Target, a ParE-like toxin domain-containing protein (the sequence may cover just one domain): MKLVAIDRNLKAQKNAQDRIIKKGKELLKAFLRKEVYPKKLRDGYGYKMDINLDWRLFSEDLKVWLIVEHHAYNKLCGVKGTHK

Starting binder, a nanobody (VHH) of 126 residues: QVQLQESGGGLVMTGGSLRLSCAVSGRTSDVNSVAWFRQAPGKEREFVSGMNLRSGSTYSADSVKDRFTISRDKTKNTVYLQMNSLKPEDTAVYYCAATDLANVPLLSKESLYDYWGQGTQVTVSS

Predicted structure:
Amino acid sequence: MKLVAIDRNLKAQKNAQDRIIKKGKELLKAFLRKEVYPKKLRDGYGYKMDINLDWRLFSEDLKVWLIVEHHAYNKLCGVKGTHK
Amino acid sequence: QVQLQESGGGLVMTGGSLRLSCAVSGRTSDVNSVAWFRQAPGKEREFVSGMNLRSGSTYSADSVKDRFTISRDKTKNTVYLQMNSLKPEDTAVYYCAATDLANVPLLSKESLYDYWGQGTQVTVSS
């Protein structure tokens, strides 16, 4: 999976459209303002926030975030239980 | 590939009521939320009210939340804005807009809306 830097603590999959990146940035800001809560993934793999049906913000540590497709983050977690 | 068409605008007296409609057609799977925005002459466009179509959750600007109600008819793919107790300061062009966003706190940010209608004029007279 190829990632590109968007901001200091934000990267995105290279195929993410500009509209998705914009939405991901605003969602991250809302998280930092404590308006949105991440869902904790099982087995300590990290945290997610849904951008839309197909795209997620993912983080292992709540500090560095990745914009990834829903199915693509199975590679990040190494667990098949999240690849729907 | 989503089309939005507003209707129901017009002239109404102060204290009156009006119901706007937004018909949503095309690739409606790309639509998760619909919102109303308005633009008065010489002013910036501002958020009025929005709805997440999956959860039914709504969010309205403080200036209108006790007077305006957003709703929908699932069978017609139509979203409504019921406007009661209208004031001259409600005079504006009203736009409906659609987005695939999942997050209600972001519904007020007009830059995150992918599809826009052409607008319908609402004029509230004294």
């Amino acid at each position: 999976m190829k990632l590109v830097a968007i901001d200091r603590n934000l990267k995105a999959q290279k195929n993410a459209q500009d509209r998705i990146i914009k939405k991901g940035k605003e969602l991250l800001k809302a998280f930092l303002r404590k308006e949105v809560y991440p869902k904790k993934l099982r087995d300590g793999y990290g945290y997610k926030m849904d951008i839309n049906l197909d795209w997620r913000l993912f983080s292992e540590d709540l500090k560095v975030w990745l914009i990834v497709e829903h199915h693509a983050y199975n590679k990040l977690c190494g667990v098949k239980g999240t690849h729907k | 590939q989503v089309q939005l068409q507003e209707s129901g605008g017009g002239l109404v007296m102060t204290g009156g009521s009006l119901r706007l409609s937004c018909a949503v057609s095309g690739r409606t799977s790309d639509v998760n939320s619909v919102a109303w925005f308005r633009q008065a002459p010489g002013k910036e466009r501002e958020f009025v009210s929005g709805m997440n179509l999956r959860s039914g959750s709504t969010y309205s600007a403080d200036s209108v939340k006790d007077r305006f109600t957003i709703s929908r008819d699932k069978t017609k793919n139509t979203v409504y804005l019921q406007m009661n107790s209208l004031k001259p300061e409600d005079t504006a062009v009203y736009y409906c807009a659609a987005t695939d966003l999942a997050n209600v706190p972001l519904l007020s940010k007009e830059s995150l809306y992918d599809y826009w209608g052409q607008g319908t004029q609402v004029t509230v007279s004294s």

The site combines a helical stretch of the target, from Arg19 to Arg33, with loop residues around Val36 and a segment from Asp50 to Leu53 that runs from a strand into a loop. The helical part mixes charged side chains (Arg19, Lys22, Lys23, Glu26, Arg33) with hydrophobic ones such as Leu27. The starting nanobody meets this surface mainly through its CDR3 loop, while Arg54 of its CDR2 rests against target Leu53.

All structures and effects on binding described here are computed by a model, and none is measured. Residues are numbered sequentially along each chain, with no antibody numbering scheme. Every mutation is in the binder, and each variant is made from and compared with the current lead, which is initially the starting design.

What does Leu112Tyr, in CDR3, do to binding?

Prediction: The mutation is predicted to be strongly deleterious. Binder Leu112 lies against Lys22, Lys23 and Glu26 of the target helix, whose side chains have hydrocarbon stems that can cradle a nonpolar group. With tyrosine, the model finds no reliable binding arrangement, so there are no new contacts to inspect. A long, rigid ring may fit poorly where the branched leucine sits. The starting design remains the current lead.

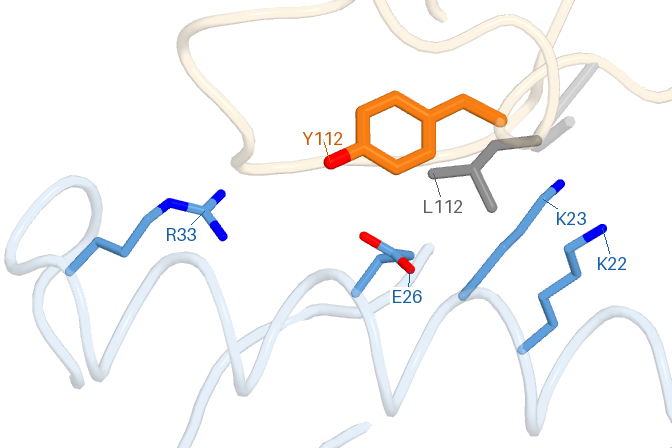
Leu112Tyr is shown near target Lys22, Lys23, Glu26 and Arg33, with the old side chain gray, the new one orange and target residues blue. Dashes in these pictures mark polar contacts in a single prediction; some don't hold up in repeat predictions, and the text doesn't count them.

How does Ser111Asp, one position earlier in the loop, compare with the current lead?

Prediction: Predicted binding is essentially unchanged. Binder Ser111 only grazes target Lys22, and aspartate does the same. An acid near a lysine could in principle form a salt bridge, but none appears here, and the position seems too peripheral for the added charge to matter. Serine is kept.

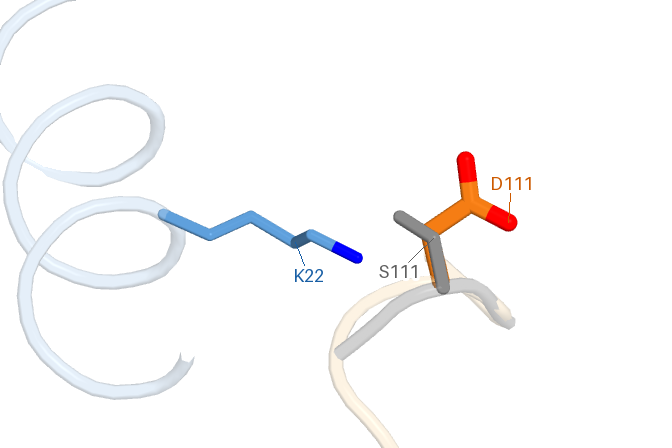
Ser111Asp is shown beside target Lys22.

What happens when CDR3 carries Leu101Pro?

Prediction: This variant ranks far lower. Binder Leu101 leans on target Lys23, and with proline in its place the complex can no longer be modelled with confidence. Proline has a shorter reach, lacks a backbone NH and restricts the shape of the chain. Either the loss of packing or a distortion of the neighbouring loop residues could be responsible. Leucine stays.

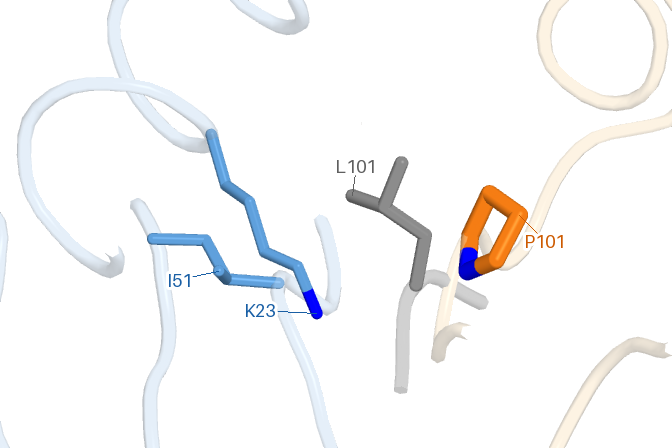
Leu101Pro is shown with target Lys23 and Ile51.

What is the effect of Asp114Tyr, near the end of CDR3?

Prediction: It is predicted to impair binding severely. Binder Asp114 forms salt bridges with target Arg19 and Lys23, two positive residues about one helical turn apart. The tyrosine variant has no dependable placement on the target. A bulky, neutral side chain cannot replace that charge pairing, which suggests that the acid helps anchor the loop. Aspartate is retained.

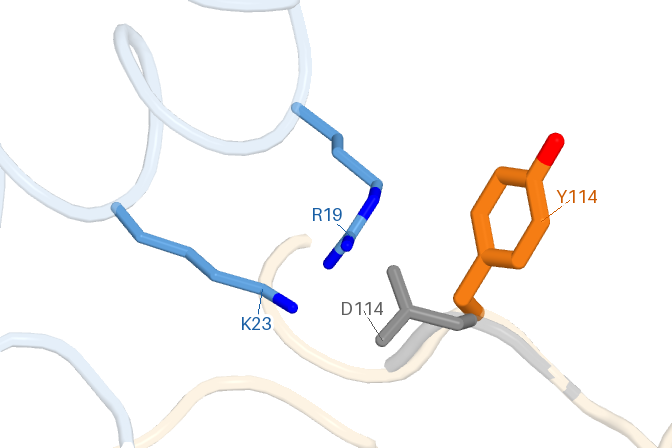
Asp114Tyr is shown near target Arg19 and Lys23, with the variant laid onto the earlier design's pose.

How does the nanobody fare with Leu112Phe?

Prediction: A large drop in binding is predicted. Leucine's fit against target Lys22, Lys23 and Glu26 again gives way to an uncertain complex. Phenylalanine is tyrosine without the hydroxyl, so that polar group alone cannot account for the earlier result. The shared aromatic ring is the likelier problem, and being hydrophobic does not appear to be enough here. The current lead is unchanged.

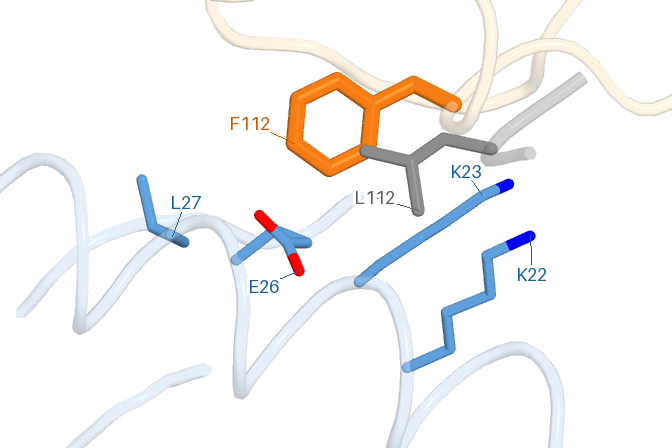
Leu112Phe is shown with target Lys22, Lys23, Glu26 and Leu27.

What follows from Asp100Glu in CDR3?

Prediction: The variant ranks much lower than the current lead. Binder Asp100 ties two parts of the site together: it makes salt bridges with target Arg19 and Lys23, and both hydrogen bonds to and packs against target Asn52. Glutamate keeps the charge and adds just one methylene group, yet no trustworthy complex emerges. The inference is that this network needs its carboxylate at a particular distance from the backbone. Asp100 stays.

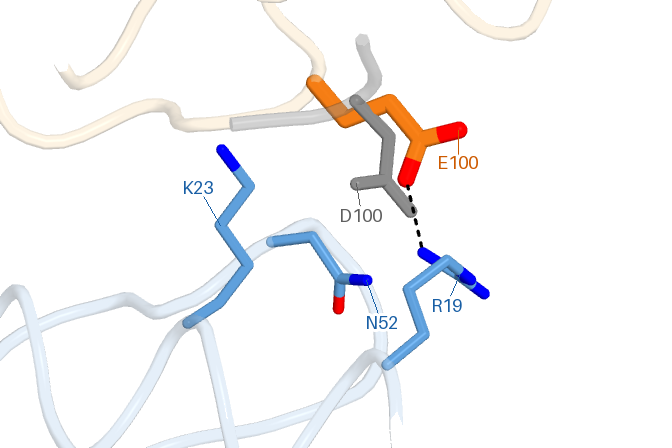
Asp100Glu is shown among target Arg19, Lys23 and Asn52.

What does Ala102Leu, also in CDR3, do?

Prediction: This mutation is predicted to strengthen binding greatly. Binder Ala102 makes a backbone-to-backbone hydrogen bond with Ile51 in the target strand. Leucine keeps that bond and adds packing against target Asn52 and Leu53. The larger nonpolar side chain probably covers surface that alanine's methyl group cannot reach, while the main chain stays in place. Ala102Leu is carried forward, and this variant becomes the current lead.

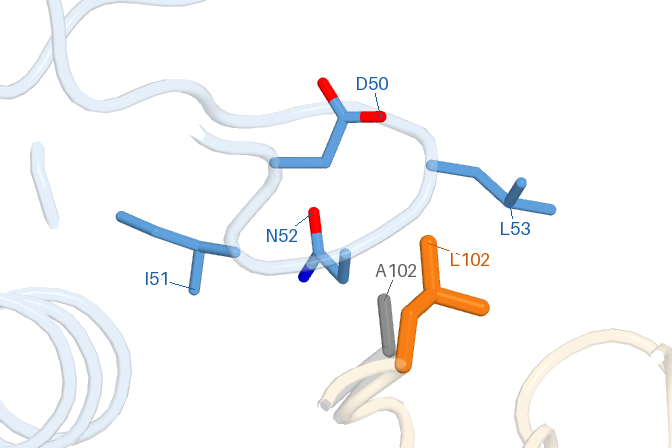
Ala102Leu is shown alongside target Asp50, Ile51, Asn52 and Leu53.

With Leu102 in place, how does Leu112Asn perform?

Prediction: Predicted binding is sharply reduced. Where leucine fits against target Lys22, Lys23 and Glu26, asparagine only brushes the last two. Other contacts shift as well. Binder Lys109 gains a salt bridge with target Glu26 and is no longer close to the like-charged Arg33, but binder Asp114 loses its salt bridge with target Arg19.

Asparagine is branched like leucine but polar, so the weaker packing may let this part of the loop slip. The gains at Lys109 evidently do not compensate, and Leu112 is kept.

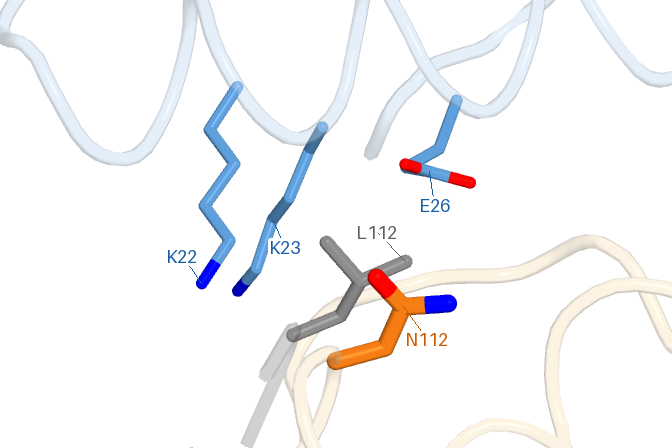
Leu112Asn is shown with target Lys22, Lys23 and Glu26.

Does Lys109Asn, in CDR3, alter the picture?

Prediction: The mutation is predicted to be neutral. In the current lead, binder Lys109 rests on target Glu26 but also sits near the positive charge of target Arg33. Asparagine removes that pairing of like charges and keeps only a faint contact with Glu26. Relief of repulsion and loss of packing may cancel, or both may be minor. Lysine remains.

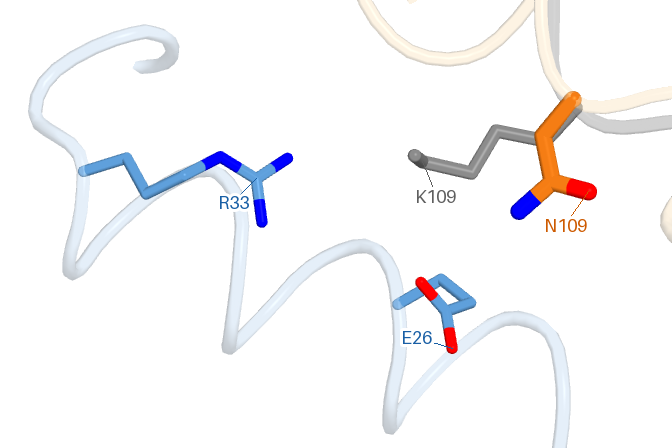
Lys109Asn is shown near target Glu26 and Arg33.

What is the outcome of Asp100Tyr?

Prediction: Binding is predicted to weaken greatly. Tyrosine takes away the carboxylate that engages target Arg19, Lys23 and Asn52, and the model cannot settle on a convincing complex. Glutamate and tyrosine differ in charge, but both are larger than aspartate and both rank far lower. Together they suggest a closely fitted polar position suited to the short acid, which is retained.

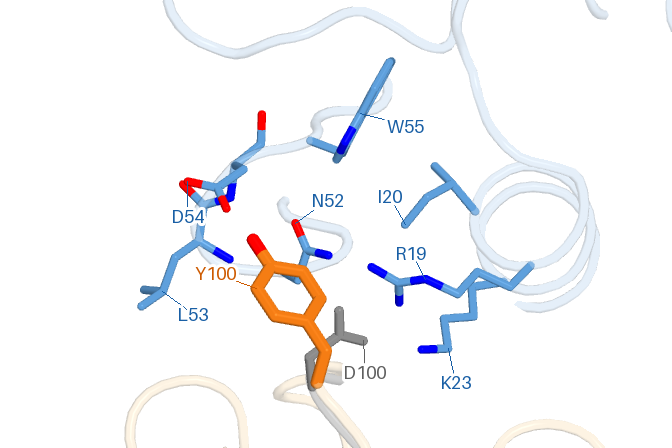
Asp100Tyr is shown with target Arg19, Ile20, Lys23, Asn52, Leu53, Asp54 and Trp55, the variant being laid onto the earlier design's pose.

Where does Leu112Glu rank?

Prediction: It ranks far below the current lead. Of leucine's three packing partners, glutamate keeps only target Glu26, which puts two negative charges close together, and it forms no salt bridge with target Lys22 or Lys23. Binder Leu101 also loses its contact with Lys23, and binder Asp114 its salt bridge with Arg19.

Repulsion probably adds to the damage, but neutral asparagine also does badly, so the loss of leucine's nonpolar fit is the more general explanation. The mutation is dropped.

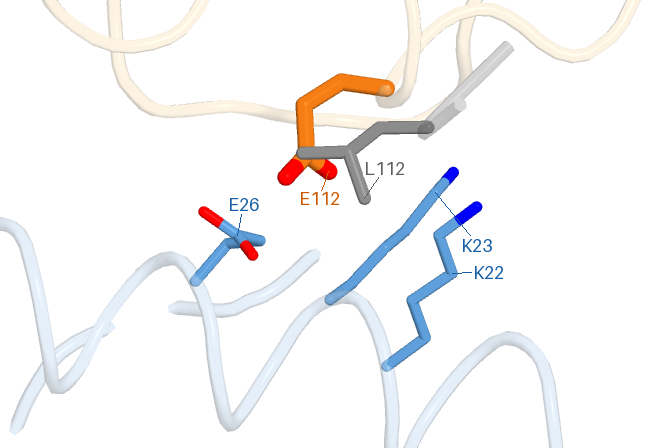
Leu112Glu is shown with target Lys22, Lys23 and Glu26.

What happens with Leu102His?

Prediction: The change is predicted to be highly deleterious. Histidine keeps the backbone hydrogen bond to target Ile51 and, like leucine, lies against target Asn52 and Leu53. The one contact lost is elsewhere, between binder Arg54 and target Leu53. Such similar contacts do not fully explain so large a drop. A flat, polar ring may simply complement this patch less well than an aliphatic side chain. Leu102 stays.

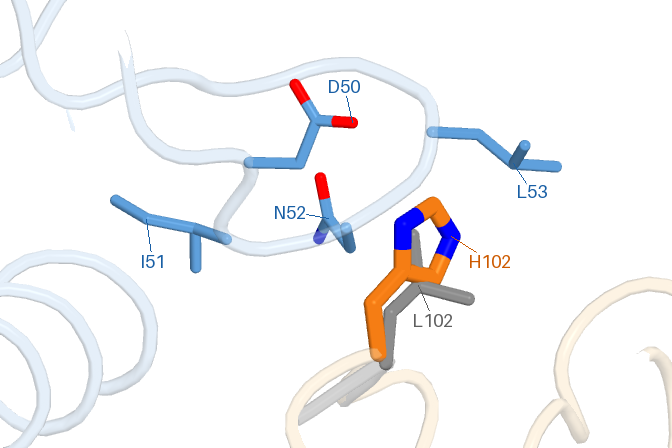
Leu102His is shown alongside target Asp50, Ile51, Asn52 and Leu53.

How does Asn103Pro, at the next CDR3 position, affect binding?

Prediction: Predicted binding is improved. Binder Asn103 packs against target Leu27 and hydrogen bonds to the backbone of target Asp50. Proline keeps the Leu27 contact and gives up the hydrogen bond, so a tally of contacts does not explain the gain. Its nonpolar ring may be a better neighbour for leucine, or it may hold the loop in a shape suited to binding. The contrast with Leu101Pro shows how much proline's effect depends on position. The current lead now carries Ala102Leu + Asn103Pro.

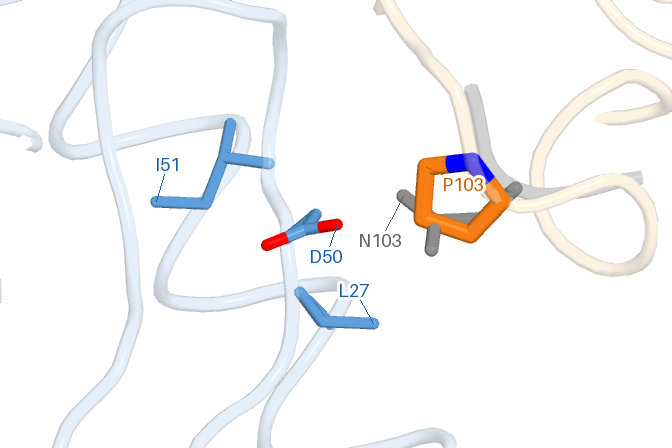
Asn103Pro is shown with target Leu27, Asp50 and Ile51.

What does Leu112Asn do in this Pro103 background?

Prediction: The variant ranks far lower. Leucine still sits against target Lys22, Lys23 and Glu26 in the current lead, and this time asparagine yields no credible binding arrangement at all. The improvement at position 103 does not appear to make the packing on the helix dispensable. Leucine is retained.

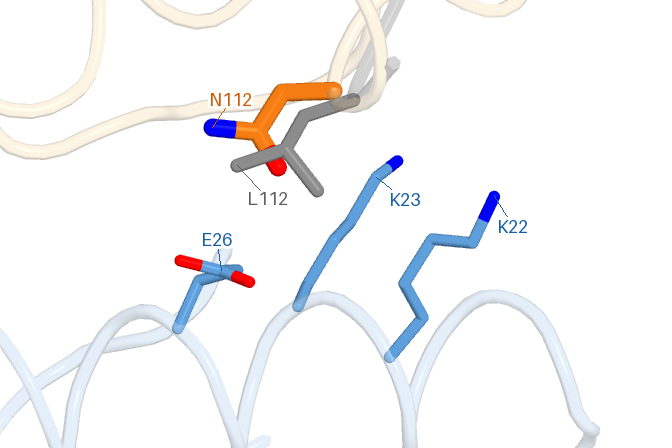
Leu112Asn is shown near target Lys22, Lys23 and Glu26, with the variant laid onto the earlier design's pose.

What comes of Pro105Val, in the middle of CDR3?

Prediction: It ranks about level with the current lead. Binder Pro105 contacts Glu35 and Val36 in a target loop, whereas valine contacts only Glu35. Neither the proline ring nor the Val36 contact seems essential, at least when another small nonpolar residue takes the position. With no clear gain, proline is kept.

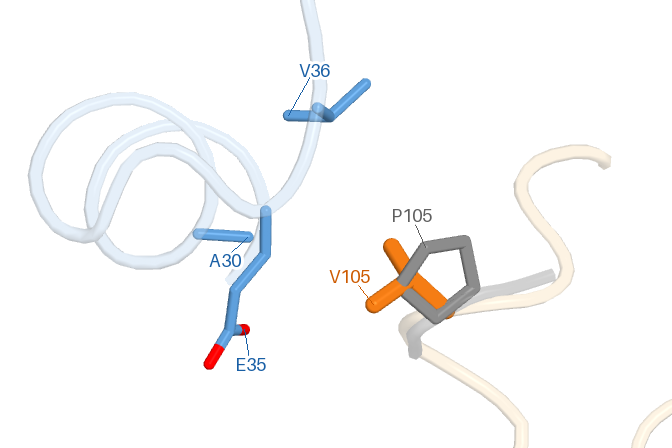
Pro105Val is shown with target Ala30, Glu35 and Val36.

How does the design respond to Gly56Asp, in CDR2?

Prediction: The effect on binding is predicted to be neutral. Neither glycine nor aspartate at this binder position makes a persistent contact with the target. The added charge has no partner across the interface, and the loop apparently accommodates a side chain. The mutation is not carried forward.

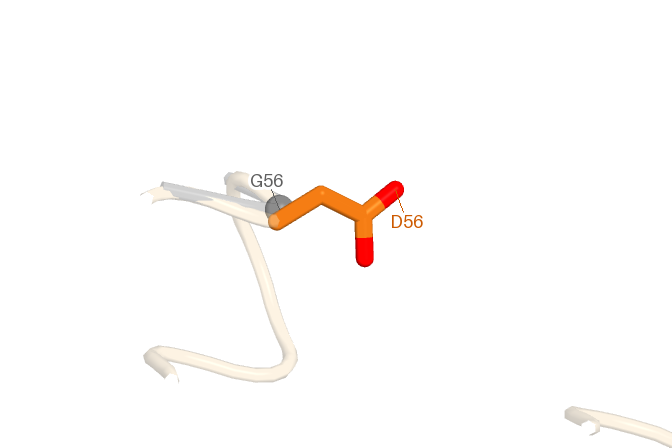
Gly56Asp is shown, with no target residue close enough to be drawn.

What is the effect of Tyr113Leu, in CDR3?

Prediction: The mutation is predicted to impair binding heavily. Binder Tyr113 has no lasting contact with the target, yet the leucine variant cannot be placed on it with confidence. Interface contacts therefore do not explain the result. Tyr113 lies between Leu112 and Asp114, and its ring may support the loop shape that presents them. Tyrosine stays.

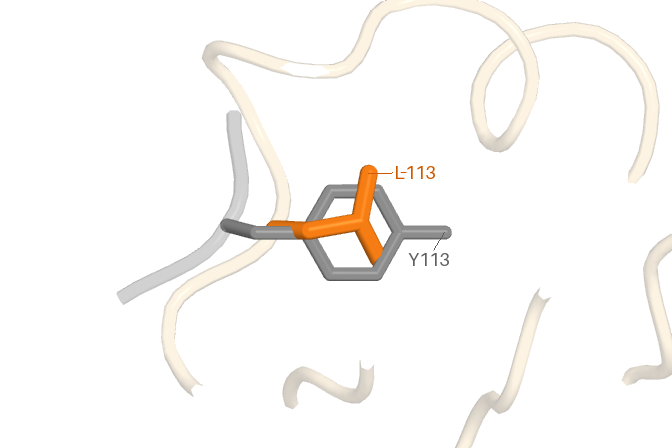
Tyr113Leu is shown, with no target residue near enough to be drawn.

The best design overall carries Ala102Leu + Asn103Pro. It ranks far higher than the starting nanobody, and its interface is predicted with confidence.

Final sequence: QVQLQESGGGLVMTGGSLRLSCAVSGRTSDVNSVAWFRQAPGKEREFVSGMNLRSGSTYSADSVKDRFTISRDKTKNTVYLQMNSLKPEDTAVYYCAATDLLPVPLLSKESLYDYWGQGTQVTVSS

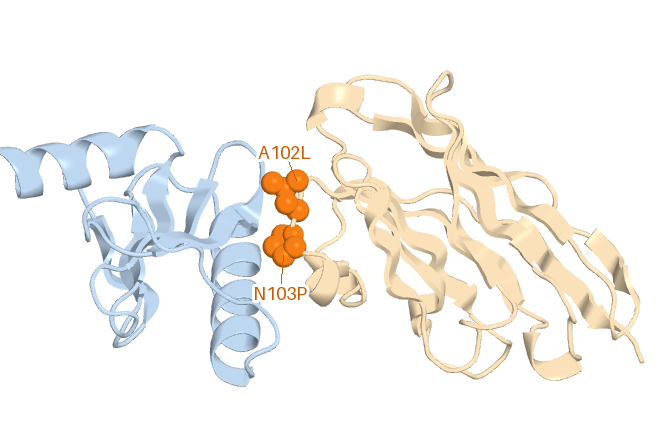
The whole final complex is shown with the target pale blue, the binder pale orange and the side chains that differ from the start as orange spheres.

Against this target, the predictions favor a CDR3 that combines well-placed acids with aliphatic packing. Binder Asp100 and Asp114 both pair with target Arg19 and Lys23, and Asp100 also reaches Asn52. Tyrosine is disfavored at either position, and at 100 even glutamate is a poor substitute. Along the target helix, the predictions favor Leu101 against Lys23 and Leu112 against Lys22, Lys23 and Glu26. Proline at 101 is best avoided, as are aromatic, amide and acidic replacements at 112.

At the target strand, the preferred residue at binder position 102 is leucine, which keeps the backbone bond to Ile51 and covers Asn52 and Leu53, outranking both alanine and histidine. Proline is favored over asparagine at 103, beside target Leu27. Tyr113 is worth keeping even without a steady target contact. Binder Arg54 and Leu106 also touch the target but are untested, while positions 56, 105, 109 and 111 each accept the one substitution tried with no predicted gain or loss.